Target, the Rieske iron-sulfur subunit of the cytochrome bc1 complex from Propionibacteriaceae: MSPTRRTILRGGLGIAALATGAALTGCSGGGSSQGVGPSAPATIDADQVPVGGGAVLGKKAGFVVTQPTKGSYKAFSAVCPHAGCDVSKVADGQIICPCHGSRFKITDGSVVQGPATSGLGSAKVTVEGSTLKVSA

Starting binder, a 117-residue nanobody (VHH): QVQLVESGGGLVQAGDSLRLSCAASGRTSSILWMGWFRQAPGKERERVASIATIDGITDYADSVKGRFTISRDNAKRTLYLQMNTLKPEDTAVYYCAANLGFFKFYWGQGTQVTVSS

Here is the predicted structure of the unmutated complex.
Amino acid sequence: MSPTRRTILRGGLGIAALATGAALTGCSGGGSSQGVGPSAPATIDADQVPVGGGAVLGKKAGFVVTQPTKGSYKAFSAVCPHAGCDVSKVADGQIICPCHGSRFKITDGSVVQGPATSGLGSAKVTVEGSTLKVSA
Amino acid sequence: QVQLVESGGGLVQAGDSLRLSCAASGRTSSILWMGWFRQAPGKERERVASIATIDGITDYADSVKGRFTISRDNAKRTLYLQMNTLKPEDTAVYYCAANLGFFKFYWGQGTQVTVSS
Repeated sequence: MSPTRRTILRGGLGIAALATGAALTGCSGGGSSQGVGPSAPATIDADQVPVGGGAVLGKKAGFVVTQPTKGSYKAFSAVCPHAGCDVSKVADGQIICPCHGSRFKITDGSVVQGPATSGLGSAKVTVEGSTLKVSA
Repeated sequence: QVQLVESGGGLVQAGDSLRLSCAASGRTSSILWMGWFRQAPGKERERVASIATIDGITDYADSVKGRFTISRDNAKRTLYLQMNTLKPEDTAVYYCAANLGFFKFYWGQGTQVTVSS
């Protein structure tokens, strides 16, 4: 029968009878809070992001925003993939993690210097007037 | 997908020790690092300690250095936090976390640690 599915019976109301699909993403575990894309959207004034540099949005936001060339904005996760430290600043055209010395390019978040072996995750940034909207 | 279950929290007195455990299950082979975070009432969640999968290098918040030790048992797929010389300011809900890269985080449900003076 359907018991191996378990999807339809539990406190779910069968009224979502159309829901044959893709509630799959939520199946990660009972006691765990799971999520892809952890940070809420954030905003920053464009004039806070230097050309050839960037700005780390505070710990709540979890993003770093860069402007490699004038008018060209990029955004990345502020979480270093080595051991989970937050990157602390953008200097000398690089995003810098303070814990163990990893550095990343402002252009694409790729590794310049380890111990991190993978880059920062890309985020979306859009220009809305004088404000940048950043989201995962 | 990864599931994380914390245990070992409780009420203790200042100066006591506790050991937290985090059992990991599911697709754990892609985890880049694991860590312990904590959140006190009215405060932001903060990273307390972490350990990198690739090289086993650890990091600690300044407030816990010398008192807390993170470790893992790969065979049991379990992360530990040994908390010595506990202080009332260590009172918080402690969360186990796993990062799979980019924005992919998995969190446990948390375990309460309360340290009375």

Residues are numbered sequentially along each chain, without an antibody numbering scheme. All structures and binding effects described here were computed, not measured.

The site centred on the target loop P81 to C85 and the neighbouring C99 and H100, which the starting binder met mainly with W33 of CDR1, framework R47 and CDR2. CDR3 lay against a second surface that included target F63, S77, G121 and A136, and a glycine- and serine-rich stretch of the target, G29 to P38, ran alongside CDR3 and the framework. Each variant was built on and compared with the reference, meaning the best design up to that point.

## Variant 1: S50L

With S50L, predicted binding weakened. Binder S50, in CDR2, had hydrogen-bonded to the backbone of target A83. Leucine lay against A83, G84 and C85 but had no hydroxyl to make that bond. The pose shifted, and binder R47 and D59 lost touch with target C85 and H100, respectively. The new nonpolar contacts apparently did not make up for these losses, and the starting design remained the reference.

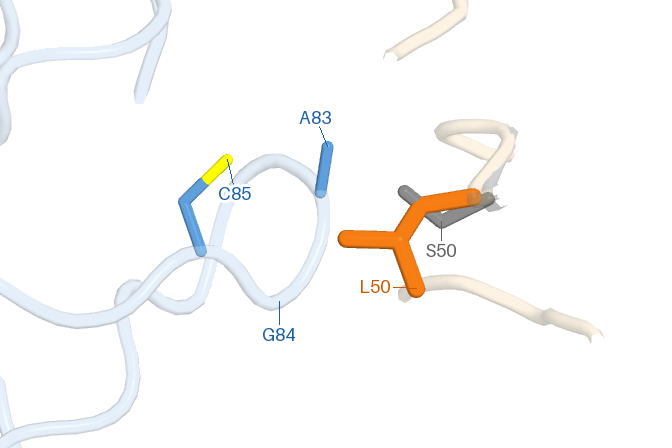
S50L beside target A83, G84 and C85 (blue), with the old side chain in gray, the new one in orange and the old binder laid onto the new pose. Throughout, dashed lines are the polar contacts of just the one model drawn; the text counts only contacts that most of the models share.

## Variant 2: I57A/F105Y

The I57A/F105Y variant was expected to bind more tightly than the reference. In CDR2, I57 had touched target H82 and H100, while alanine kept only H100. In CDR3, Y105 met target P38, giving up the V79 contact and the backbone hydrogen bond to G35 that F105 had made. The pose shifted, bringing binder A52 against target A83 and taking binder D59 off H100.

The binder may have seated better overall, but the contacts did not clearly explain the gain, and neither substitution could be credited alone. Both were carried forward in the new reference.

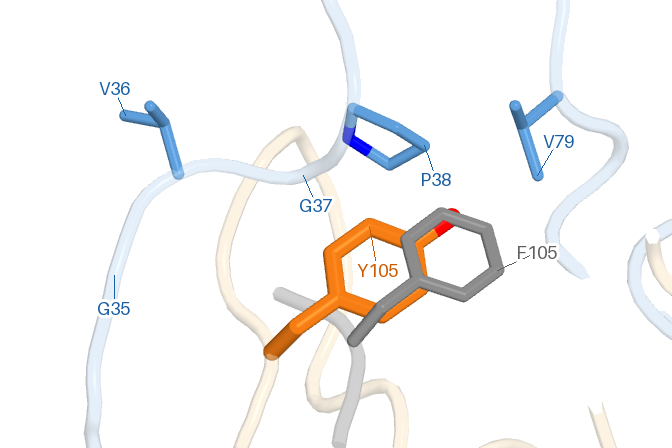
F105Y with target G35, V36, G37, P38 and V79.

## Variant 3: W33T/T58Y

Following W33T/T58Y, the modelled complex showed greatly impaired binding. The CDR1 tryptophan had spread across target V79 and P81 to G84, whereas threonine reached only A83. In CDR2, Y58 merely grazed target H100, to which the backbone of T58 had been hydrogen-bonded, and the pose moved. Losing the broad indole surface was a plausible cause, although the two effects could not be separated. Neither substitution was kept.

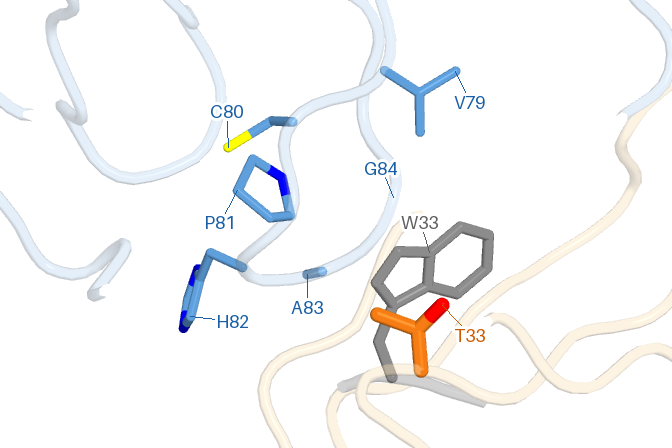
W33T against the target segment from V79 to G84.

## Variant 4: L32S

As for L32S, it was predicted to bind much like the reference. Binder L32, in CDR1, only brushed target P81, H82 and S118, and serine remained similarly marginal near P81 and H82. Binder F37 and W107 picked up contacts with target P38 to no evident benefit. The leucine seemed to contribute little, and the reference stood.

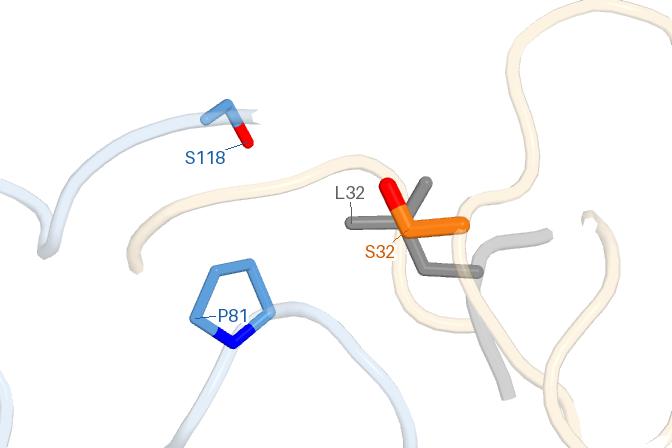
L32S near target P81 and S118.

## Variant 5: F102G

With F102G, predicted binding improved. The CDR3 phenylalanine had rested on target G121; glycine made only glancing contact with S77 and G121, while binder Y106 gained a contact with target S33. The ring may have been more obstacle than anchor, or glycine's backbone freedom may have let CDR3 settle more comfortably. F102G joined I57A/F105Y in the reference.

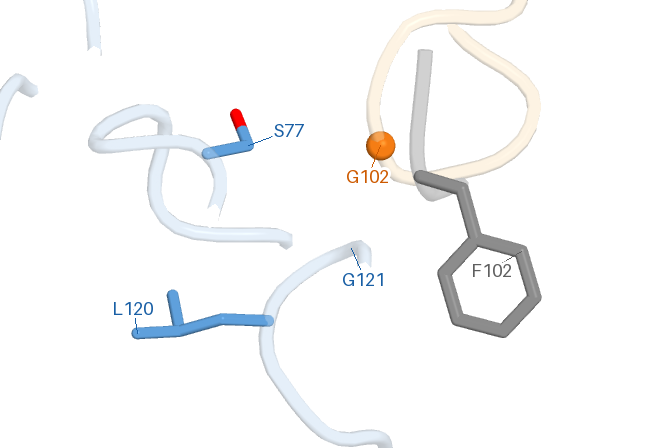
F102G near target S77, L120 and G121.

## Variant 6: S50Y

Once S50Y was introduced, binding was expected to fall far below the reference. Tyrosine contacted target A83 and C85 but lost the serine's hydrogen bond to the A83 backbone. The pose shifted, separating binder R47 from target G84, D59 from C99 and Y106 from S33. As with leucine, a larger residue seemed to displace the binder, and the tyrosine hydroxyl presumably lay too far out to stand in for the serine's. S50 stayed.

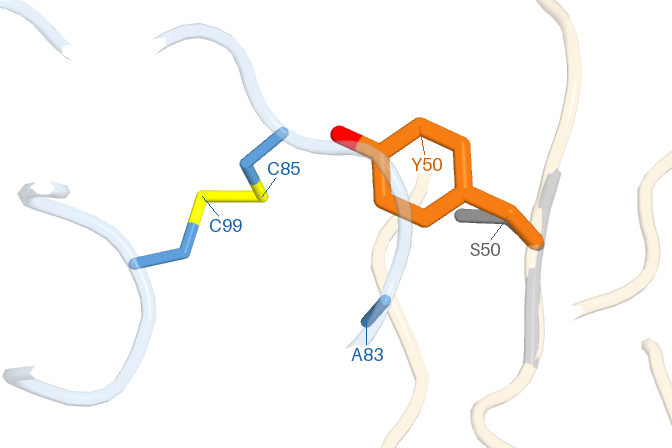
S50Y with target A83, C85 and C99, the old binder laid onto the new pose.

## Variant 7: L32I

Following L32I, the complex showed essentially unchanged binding in the prediction. Isoleucine made firmer contact with target P81 than leucine had, yet this brought no clear advantage. Together with the serine result, it suggested that this CDR1 position was a tolerant one at the rim of the interface. The reference kept L32.

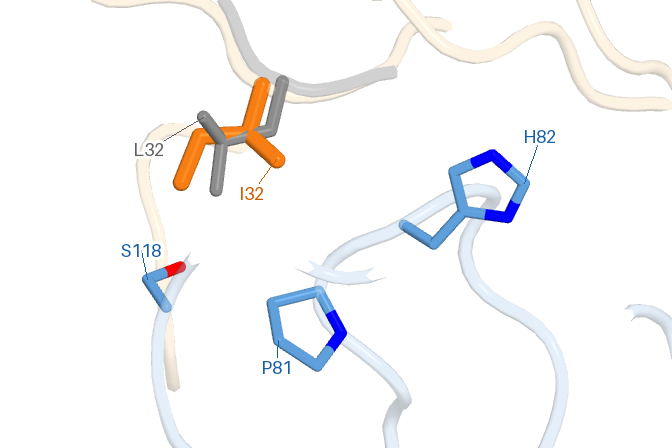
L32I near target P81, H82 and S118.

## Variant 8: Y106H

In the case of Y106H, modelled binding was about that of the reference. The CDR3 tyrosine had lain against target S33, while histidine found no consistent partner. The pose shifted and binder F103 gained target P38. Either that compensated or the S33 contact was worth little. The substitution was not adopted.

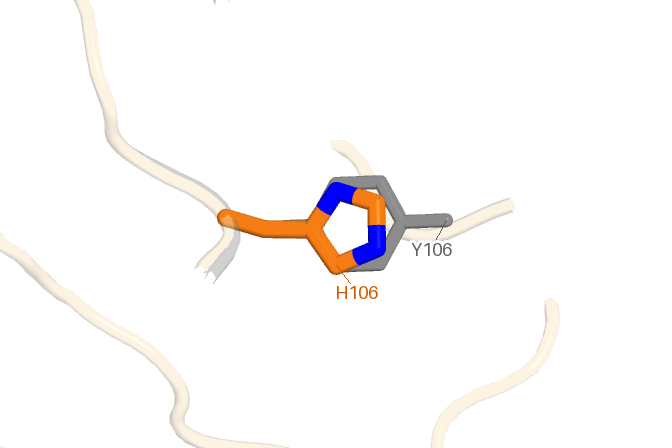
Y106H, with the old binder laid onto the new pose and no target residue close enough to be drawn.

## Variant 9: S50P/F103V

With S50P/F103V, predicted binding weakened sharply. Proline still touched target A83 but could not donate the serine's hydrogen bond. In CDR3, F103 had covered target F63, S77, A123 and A136; the smaller valine kept S77 and A136 and met P38, but lost F63 and A123. In the shifted pose, binder Y105 gained target V79, while R47 left G84 and Y106 left S33.

The result agreed with the other replacements of S50, so the separate cost of shrinking F103 remained unknown. The reference was unchanged.

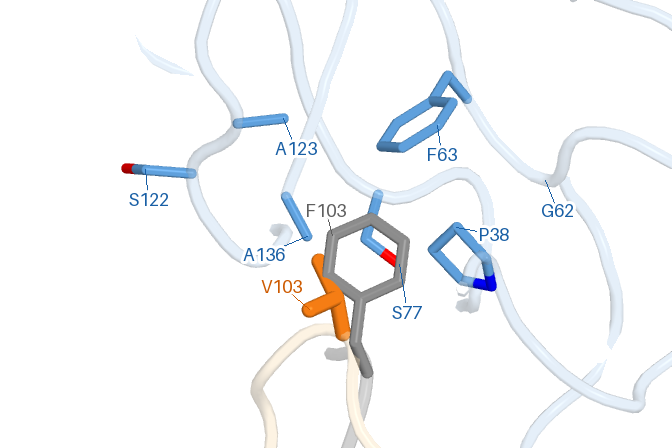
F103V among target P38, G62, F63, S77, S122, A123 and A136.

## Variant 10: A52R

The A52R variant was expected to bind far more weakly than the reference. Binder A52, in CDR2, had sat directly against target H82 and A83. With arginine, the complex could not be modelled reliably, so there were no new contacts to interpret. Most likely a space suited to a methyl group could not take a long, charged side chain. A52 was retained.

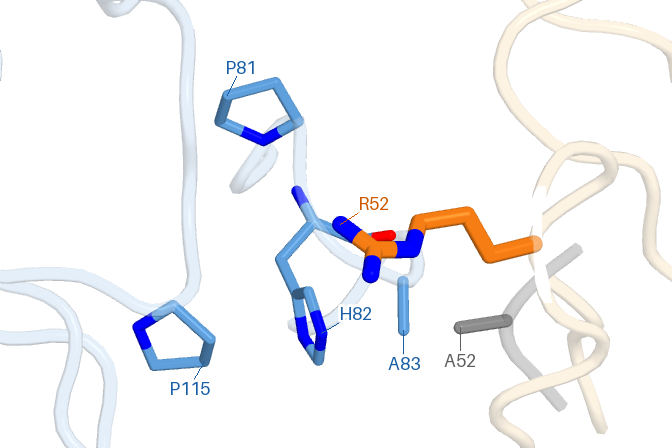
A52R with target P81, H82, A83 and P115.

## Variant 11: Y106N

Following Y106N, computed binding stayed about level. Asparagine only skimmed target S32, S33 and Q34 in place of the tyrosine's contact with S33, and binder I54 gained a contact with target H82. An aromatic ring thus seemed dispensable at this CDR3 position, and the reference stood.

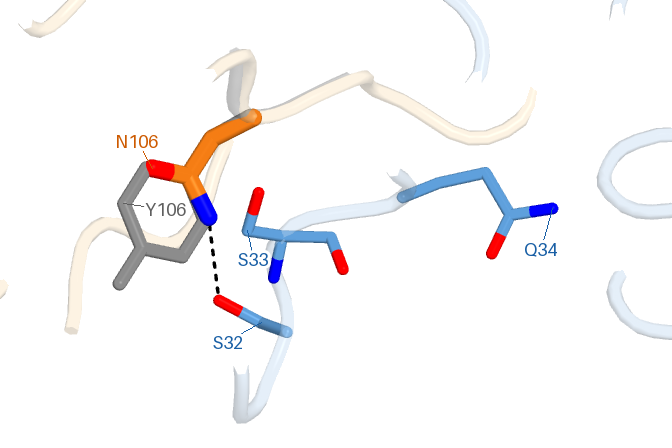
Y106N near target S32, S33 and Q34, the old binder laid onto the new pose.

## Variant 12: D55F

Turning to D55F, the binder was predicted to hold the target more loosely. The CDR2 aspartate had both touched and hydrogen-bonded to target H82. Phenylalanine made no lasting target contact, and binder W33 also lost H82. A carboxylate is a good partner for a histidine NH, and removing it probably loosened the fit around that residue. D55 stayed.

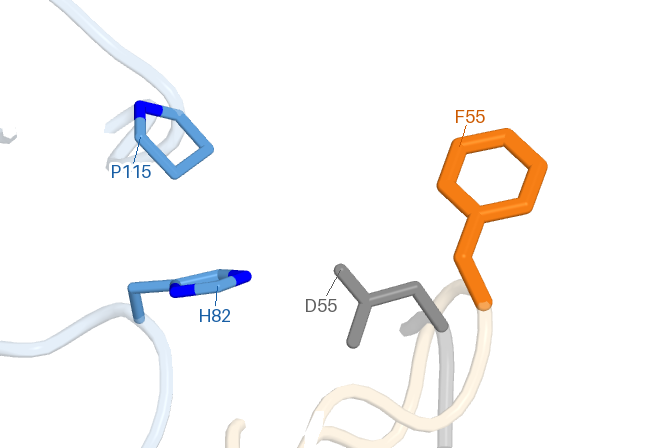
D55F near target H82 and P115.

## Variant 13: A52L/D55N

With A52L/D55N, predicted binding dropped steeply. No trustworthy pose emerged to replace the contacts of binder A52 with target H82 and A83, or the hydrogen bond from binder D55 to H82. Crowding by leucine would fit the arginine result, since both are larger than alanine. However, asparagine also removed the charge at 55 and was never tested alone. Neither substitution was kept.

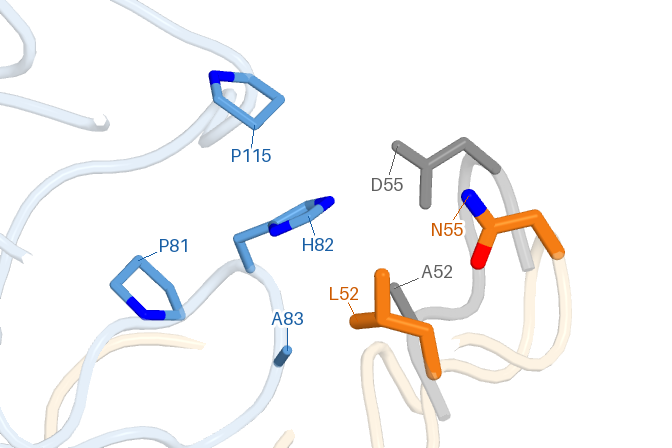
A52L/D55N with target P81, H82, A83 and P115.

## Variant 14: D59S

Once D59S was made, binding was expected to stay level with the reference. The CDR2 aspartate had lain against target C85 and C99, which serine hardly reached. Elsewhere, binder L4 gained a backbone hydrogen bond to target S32 and F37 met P38, while Y106 lost S33. Unlike the aspartate at 55, this one appeared replaceable, though the reference kept it.

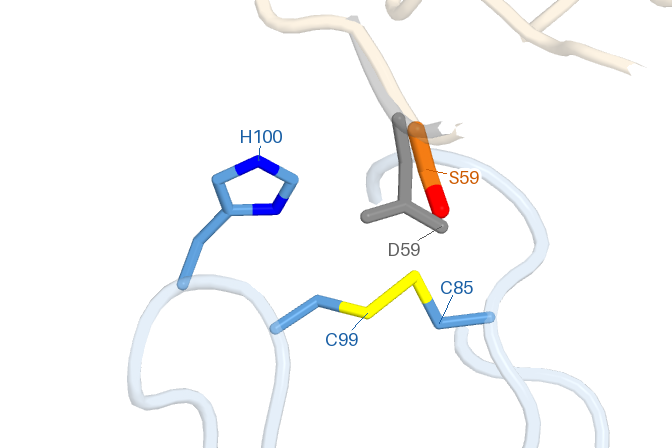
D59S near target C85, C99 and H100.

## Variant 15: Y106F

Following Y106F, the modelled complex bound about as well as before. Without the hydroxyl, the CDR3 ring had no stable target contact, and binder D59 also lost target C99. Histidine, asparagine and phenylalanine had now all been tolerated, suggesting that the tyrosine's contact with target S33 mattered little. The reference was unchanged.

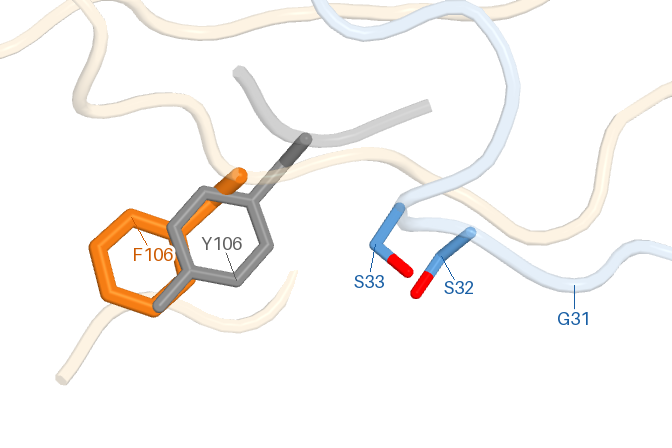
Y106F near target G31, S32 and S33.

## Variant 16: G102Y

As for G102Y, predicted binding was weaker than that of the reference. Tyrosine restored a contact with target G121, and binder Y106 lost S33, mirroring the changes seen with F102G. Because that S33 contact had seemed dispensable, its loss was more likely a sign of CDR3 moving than the cause. Both aromatics had fared worse than glycine, pointing to unwelcome bulk or reduced flexibility. G102 stayed.

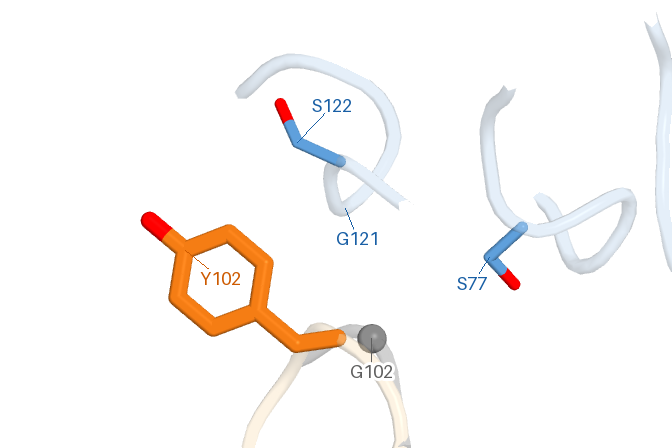
G102Y near target S77, G121 and S122.

## Variant 17: T58V

With T58V, predicted binding held steady. Valine preserved the backbone hydrogen bond from this CDR2 position to target H100, and binder R47 gained a contact with target C85. Since the bond came from the main chain, a similarly shaped residue without the hydroxyl could evidently serve. The reference kept T58.

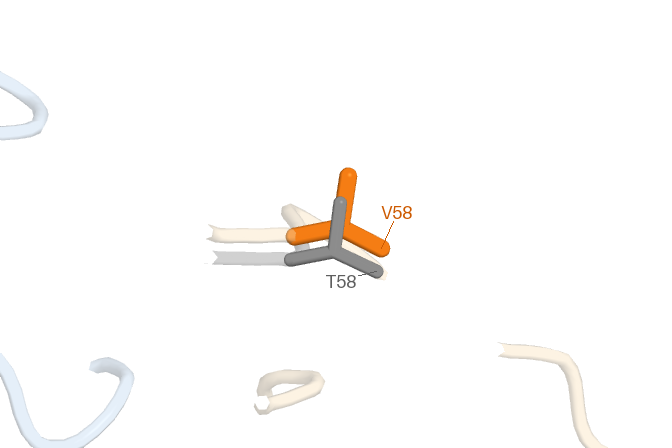
T58V, with no target residue close enough to be drawn.

## The best design and what the target favored

The best design was variant 5, carrying I57A/F102G/F105Y. It was predicted to bind far better than the starting nanobody, with a confidently modelled interface.

Final sequence: QVQLVESGGGLVQAGDSLRLSCAASGRTSSILWMGWFRQAPGKERERVASIATIDGATDYADSVKGRFTISRDNAKRTLYLQMNTLKPEDTAVYYCAANLGGFKYYWGQGTQVTVSS

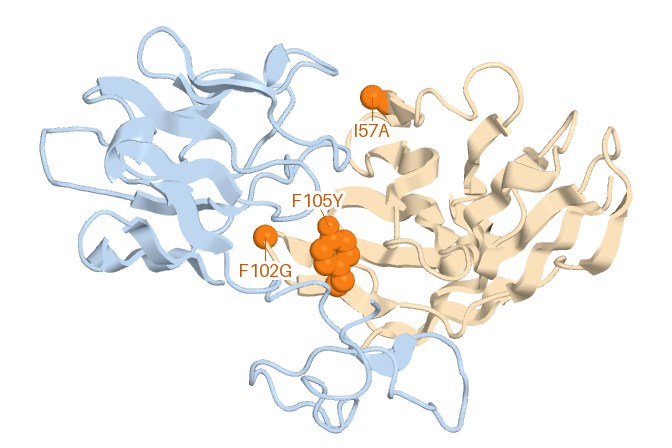
The whole final complex, with the target in pale blue, the binder in pale orange and the side chains that differ from the start as orange spheres.

The predictions favored a close fit around target P81 to G84. On the binder, that meant a serine at 50 to hydrogen-bond to the A83 backbone, a small alanine at 52 against H82 and A83, and an aspartate at 55 to pair with H82. Binder W33 covered this loop and F103 covered target F63, S77, A123 and A136. Both large aromatics looked worth keeping, although each was replaced only alongside another substitution.

Further hydrogen bonds ran from binder R47 to the target G84 backbone, from the backbone at binder 58 to target H100, and from the backbones of binder L4 and W107 to target G31. In CDR3, the predictions preferred glycine at 102, and they favored A57 and Y105 as a pair. Binder positions 32, 59 and 106 tolerated the changes tried, and 58 accepted valine.

The changes to avoid, on these predictions, were larger side chains at binder 50 and 52, loss of the hydrogen-bonding partners for target A83 and H82, and an aromatic ring at binder 102.